Client: The target is the flagellar protein FliS from Brevibacillus: MEDSMMHLHANEVVLSTQAFLILCRLYDSFYDELRQHEQLNEVAEKTAAILLDGVEALKEQTQPPKQVVMALDFSSLFLVKKLVEQAYREVREVPEQAKALGWLEECMQAMNKGMITH

The starting design is a 90-residue minibinder: MDVEELAKKFGEDPEEDGEDLISFYEKYSKDDPKVKRKVEKLRGLRRAYLEAKRSGDEEEYRKARRRYIIAFFAFELYVFLKALEKEERQ

Folding the sequences together gives this model.
């Protein structure tokens, strides 16, 4: 009964500001290839717009917030989750990048929570 | 096969389990006429990725991996959205 509601509702994802900025850097590194892919370009542009909204929210405040809240629809959440999981697998093979693993783990936990929350 | 079985594949690794995943998605989506061509293209990209990995050329490996991974995610999203459309019509 509630399974179809995932498709109709934005999922709220909450990240610390630093994890959000790491996510933005990660997404930017994939963006040119994502936007050129025929099957992903619309989702990629929508996802970029949501991330930019988060960046603008940070800029609008006189004191930097500790967290960023995003509303991601299913397709955007799917894409971001997959990119973060792939980055995590690649980074864990490079010991000098261990600091990034903590931020990527936070991203994955927040994405997983968003996928199962109604 | 149902959406719950599809969801179990959602977190699996396209590098480690790629061929098994592609075969699973192809079987799951056997009635969709677009899937054969999408799988053919994806398998081509996987072959290029594996060859680049064997070559020892780090730059070509990272490029080929990126192309394969993005195409893999595009294919997964297609399969999952089609499955969700079917669920909504029932």
């Amino acid at each position: 009964m509630e399974d179809s509601m995932m498709h109709l509702h934005a999922n709220e994802v909450v990240l610390s500001t630093q994890a959000f900025l790491i996510l933005c850097r990660l997404y930017d590194s994939f963006y040119d290839e994502l936007r050129q892919h025929e099957q992903l370009n619309e989702v990629a542009e929508k996802t970029a717009a949501i991330l930019l909204d988060g960046v603008e929210a940070l800029k609008e405040q006189t004191q930097p917030p500790k967290q960023v809240v995003m509303a991601l629809d299913f397709s955007s959440l799917f894409l971001v989750k997959k990119l973060v999981e792939q980055a995590y697998r690649e980074v864990r093979e490079v010991p000098e990048q261990a600091k990034a693993l903590g931020w990527l783990e936070e991203c994955m936990q927040a994405m997983n929570k968003g996928m199962i929350t109604h | 096969m149902d959406v719950e079985e599809l969801a179990k594949k959602f977190g699996e690794d396209p590098e480690e389990d790629g061929e098994d995943l592609i075969s699973f998605y192809e079987k799951y989506s056997k009635d969709d006429p677009k899937v054969k061509r999408k799988v053919e293209k994806l398998r081509g990209l996987r072959r290029a990725y594996l060859e680049a990995k064997r070559s020892g050329d780090e730059e070509e490996y990272r490029k080929a991996r990126r192309r394969y991974i993005i195409a893999f995610f595009a294919f997964e999203l297609y399969v999952f959205l089609k499955a969700l459309e079917k669920e909504e019509r029932q």

Where do they meet?

Consultant: The binder's fourth helix lies across a largely hydrophobic target surface that includes F30, L34, L40, F74, F78 and L83. The binder's first helix and the following loop reach the target's polar K82, Q86 and R89. All structures and changes in binding described here are computed, not measured.

Client: What does the binder mutation A74R do?

Consultant: It is predicted to weaken binding greatly. The alanine sits against target Q39 and L40, and the mutant cannot be placed reliably, which suggests too little room for arginine.

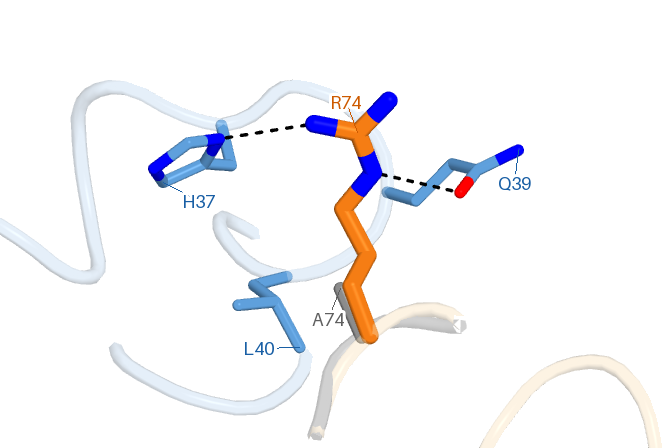
A74R near target H37, Q39 and L40, with the old side chain gray, the new one orange and target residues blue. Here and below, any dashes link polar atoms that lie close in one sampled model; a bond that most other predictions lack is treated as absent in the text.

Client: And R66Y with E76W?

Consultant: A large predicted loss. Binder R66 and E76 form salt bridges with target E33 and K82, respectively, which aromatic replacements cannot supply. The mutant has no dependable pose, and neither mutation can be singled out.

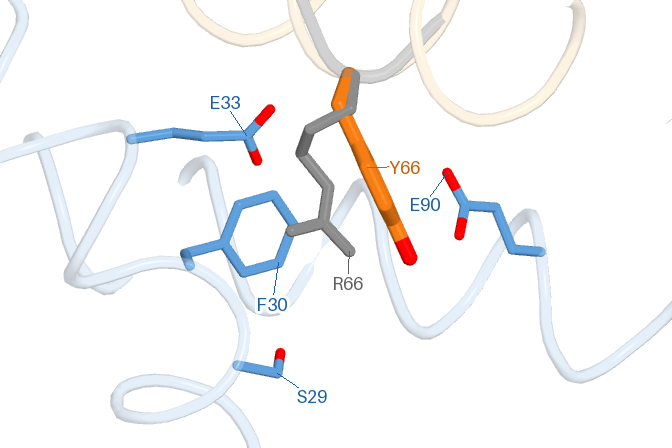
R66Y laid onto the earlier design's pose, near target S29, F30, E33 and E90.

Client: What about E12Q with F73K?

Consultant: The modelled interface deteriorates sharply, leaving no clear binding arrangement. Binder E12 only grazes target K82, whereas binder F73 rests against target K82, L83 and Q86. Swapping that ring for a positive charge beside a lysine is the likelier cause, though it is not isolated.

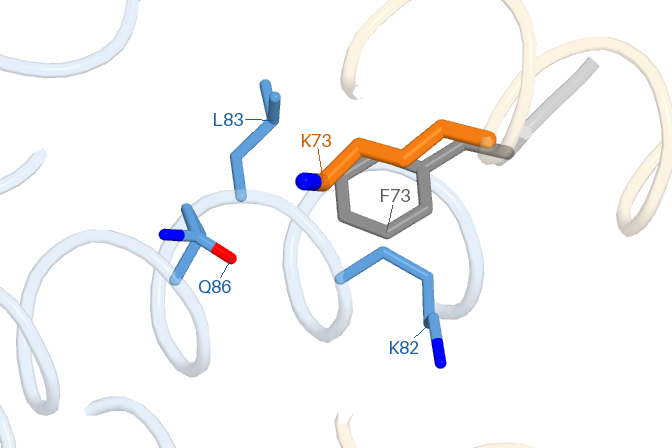
F73K beside target K82, L83 and Q86.

Client: How does I70M fare?

Consultant: The modelled interaction gets weaker. Methionine keeps isoleucine's contacts with target F30, E33, L34 and H37 and adds L83, but binder F10 loses packing against target K81, K82 and M115. The longer chain may shift how the binder sits.

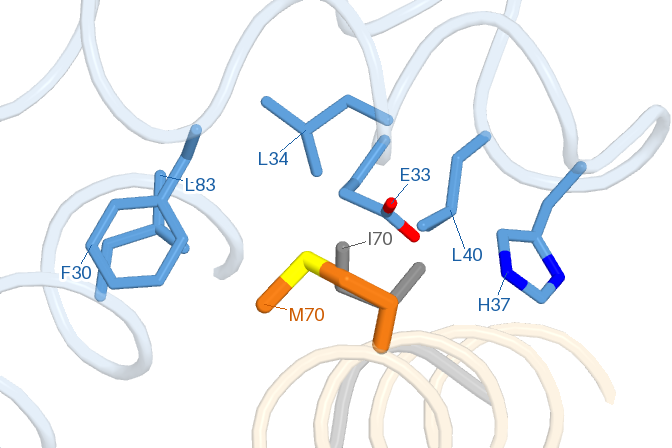
I70M among target F30, E33, L34, H37 and L83.

Client: And I70V?

Consultant: Predicted binding is essentially unchanged. Valine touches the same target residues as isoleucine, so a smaller branched chain seems sufficient. Binder R66 loses its salt bridge to target E33, which binder R67 now touches. The starting design remains the incumbent, the best so far.

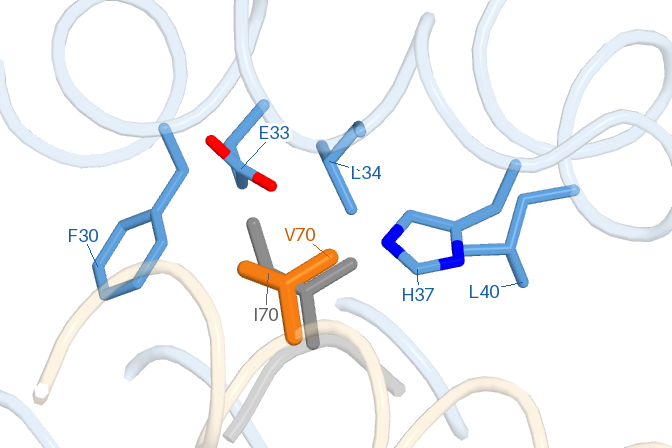
I70V among target F30, E33, L34 and H37.

Client: What if F10I accompanies I70V?

Consultant: The pair is predicted to strengthen binding and becomes the incumbent. Binder I10 retains contact with target F78 and K82 but gives up K81 and M115. Nearby, binder G11 gains a backbone hydrogen bond to target R89, and binder D13 trades its salt bridge with that arginine for a hydrogen bond to target Q86. Binder P14 also meets that glutamine, and binder E15 no longer sits near the like-charged target E90. Since I70V alone is neutral, F10I seems responsible, perhaps by resettling the loop, though it may need the valine.

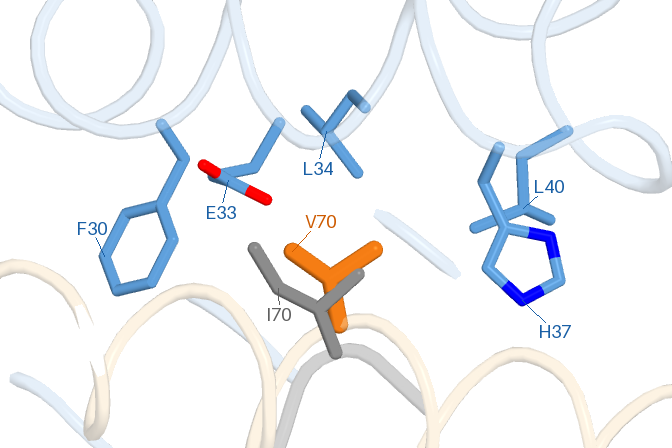
I70V with target F30, E33, L34, H37 and L40.

Client: What does I69L do on that background?

Consultant: The modelled interface improves. In the incumbent, binder I69 touches only target F30, while leucine spans target F30 and Q86. Branching farther from the backbone apparently suits this gap. I69L is carried forward with F10I and I70V.

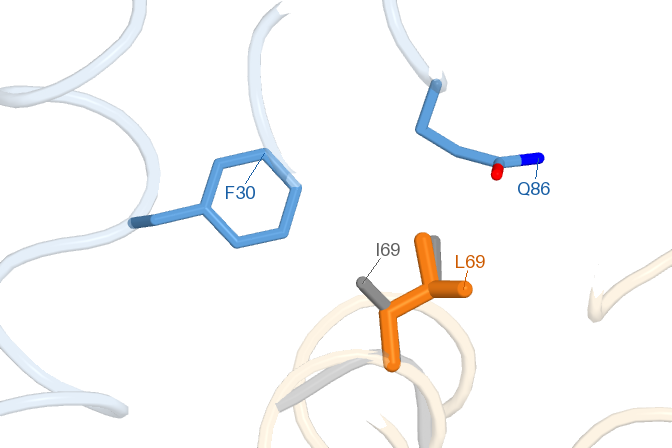
I69L beside target F30 and Q86.

Client: How about A74L?

Consultant: It brings a large predicted loss. Alanine nestles against target H37 and L40, while the leucine mutant finds no convincing placement. As both leucine and arginine do badly, size is probably the problem.

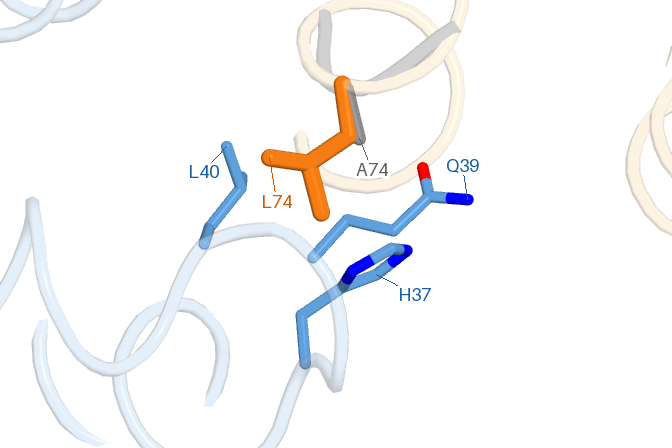
A74L laid onto the earlier design's pose, near target H37, Q39 and L40.

Client: And R66S with E76D?

Consultant: Together they are predicted to weaken binding. Serine still touches target F30, and aspartate keeps both the contact with target F78 and the salt bridge to target K82. The contacts do not explain this loss.

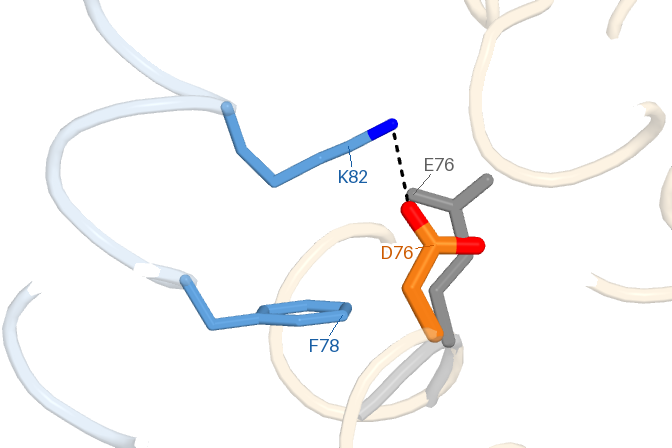
E76D beside target F78 and K82.

Client: What happens with L84M?

Consultant: The modelled interaction stays about level, so the incumbent stands. Leucine touches target F74, while methionine makes no lasting target contact, suggesting that this position contributes little.

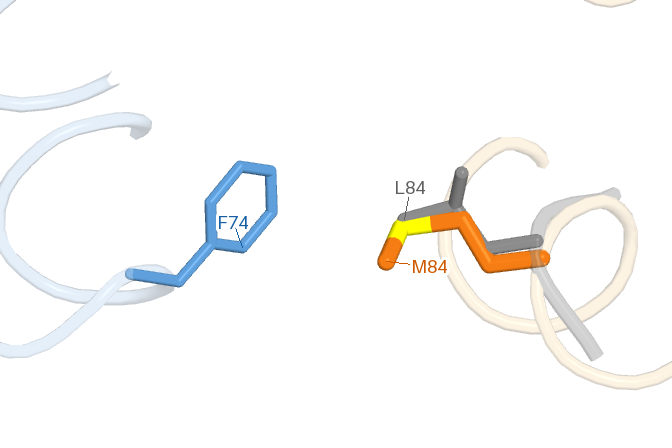
L84M near target F74.

Client: And L69F?

Consultant: The modelled interaction gets much weaker. Phenylalanine still reaches target F30 and Q86, but that glutamine loses its hydrogen bond with binder D13 and its packing with binder E15. The bulkier ring may push the loop away.

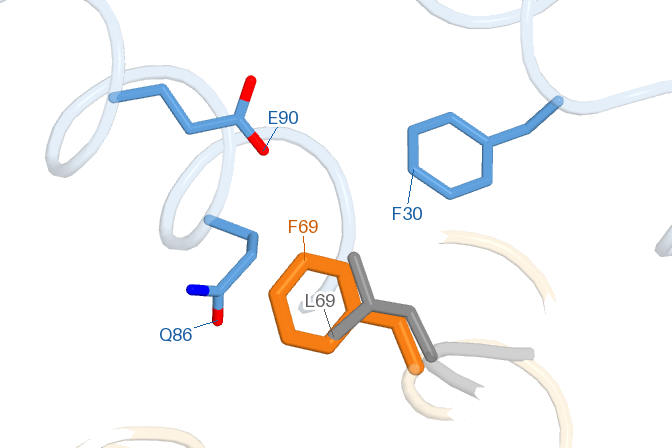
L69F beside target F30, Q86 and E90.

Client: What about L69Q with L77M?

Consultant: This mutant shows a predicted loss. Glutamine leaves target F30 and hydrogen-bonds to target E90, while methionine adds target L40 and L79 to the existing F78 contact. Meanwhile, binder G11 and D13 lose their hydrogen bonds to target R89 and Q86, and binder E15 again approaches target E90. The loop disturbance may outweigh the additions, but either mutation could cause it.

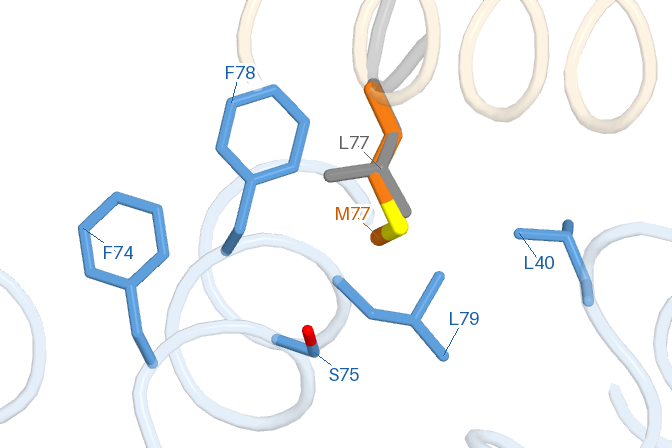
L77M among target L40, F74, S75, F78 and L79.

Client: How does L84E fare?

Consultant: There is no appreciable predicted change, and it is not kept. Like methionine, glutamate lets go of target F74, again suggesting a dispensable contact.

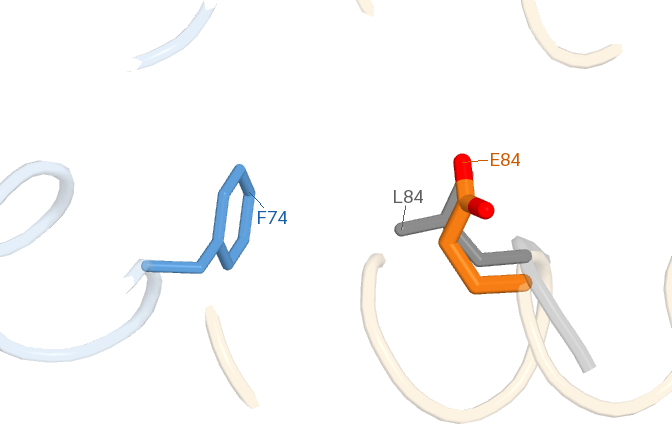
L84E near target F74.

Client: And F80L?

Consultant: Predicted binding holds steady. Leucine touches target F74 and F78 as phenylalanine does, so hydrophobic contact without a ring seems enough. The incumbent keeps F80.

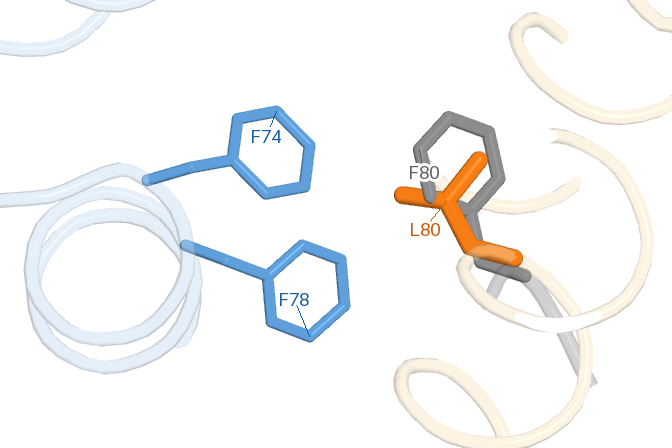
F80L beside target F74 and F78.

Client: What do G11D and P14R do together?

Consultant: The modelled interface deteriorates severely. Aspartate gains a salt bridge to target K81, but sits near the negative target E85 and lacks glycine's backbone hydrogen bond to target R89. Arginine gives up proline's contact with target Q86 and lies against the positive target K82. Binder D13 and E15 lose contacts too. Charge repulsion and an altered loop shape are both plausible, with neither mutation isolated.

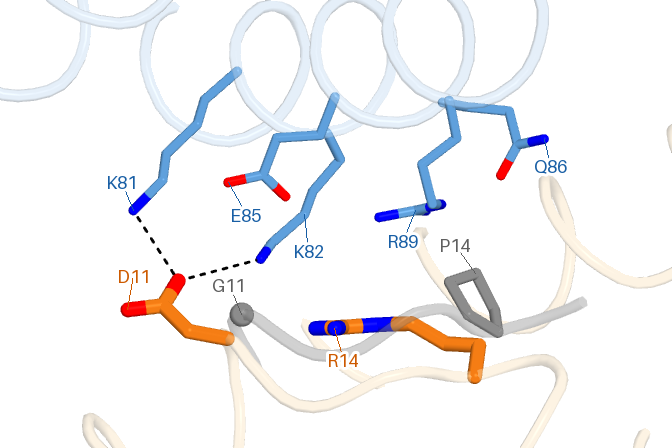
P14R and G11D near target K81, K82, E85, Q86 and R89.

Client: And D13S with L81F?

Consultant: They are predicted to weaken binding substantially. Serine stays against target R89 but loses the hydrogen bond to target Q86, and binder P14 and E15 lose their packing there too. Phenylalanine keeps leucine's contact with target F74. That points toward the loop, although a cost from L81F cannot be excluded.

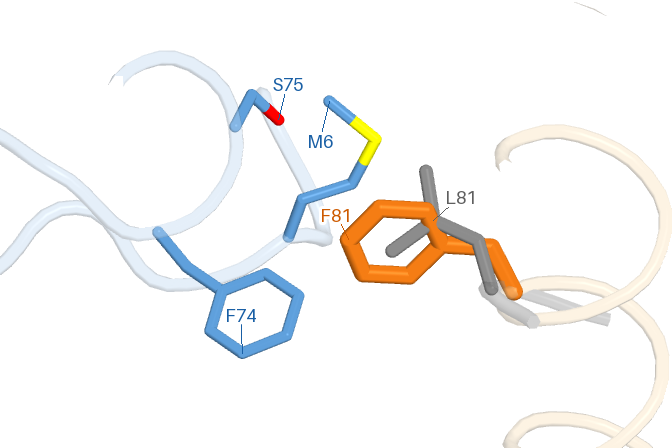
L81F near target M6, F74 and S75.

Client: What about A71T?

Consultant: The modelled interaction is much the same, and the incumbent stays. Both side chains merely brush target H37, so the position appears peripheral.

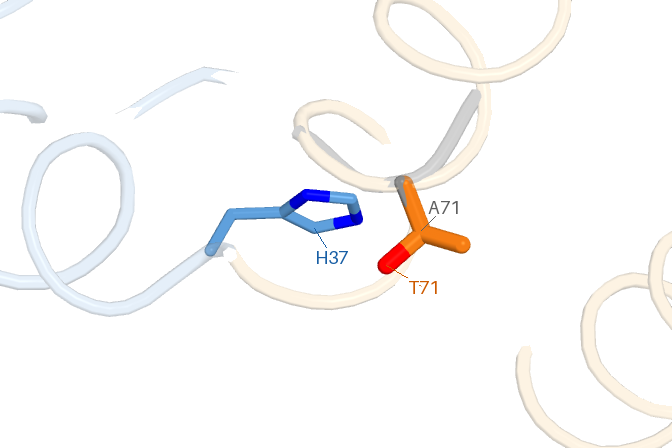
A71T near target H37.

Client: Which design comes out best overall?

Consultant: The one carrying F10I, I69L and I70V, with a confidently modelled interface and a large predicted gain over the start: MDVEELAKKIGEDPEEDGEDLISFYEKYSKDDPKVKRKVEKLRGLRRAYLEAKRSGDEEEYRKARRRYLVAFFAFELYVFLKALEKEERQ

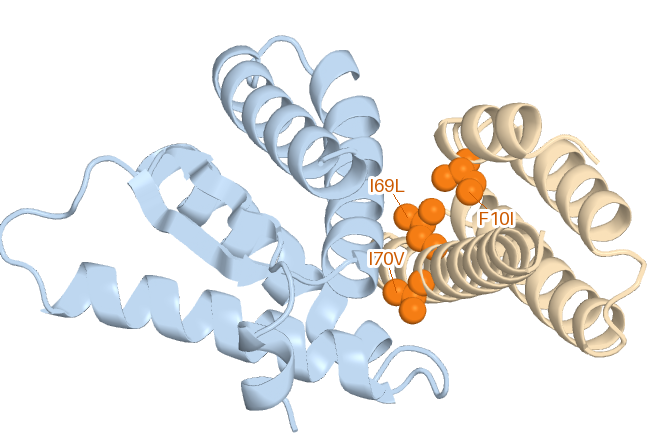
The final complex, with the target pale blue, the binder pale orange and side chains that differ from the start as orange spheres.

Client: What does this target want from a binder?

Consultant: The predictions favor a hydrophobic helix face with carefully sized side chains. On the binder, that means leucine at 69 against target F30 and Q86, valine or isoleucine at 70 against target L34 and H37, and a small alanine at 74 beside target L40. Binder F73 covers target K82 and L83, while binder L77, F80 and L81 cover the target's F74 and F78 patch, with leucine also acceptable at 80.

Around this core, the favored design pairs binder E76 with target K82, binder R67 with target E33, and binder R62 and R65 with target E90. It has isoleucine at 10, and its G11, D13, P14 and E15 hold target Q86 and R89, contacts that erode in several mutants with predicted losses.

Binder positions 71 and 84 look tolerant. The predictions argue against bulk at 74, phenylalanine at 69 and methionine at 70. Less certainly, because those mutations come in pairs, they also disfavor a charge at 73, replacing binder R66 and E76, and changes that loosen the loop or bring like charges together.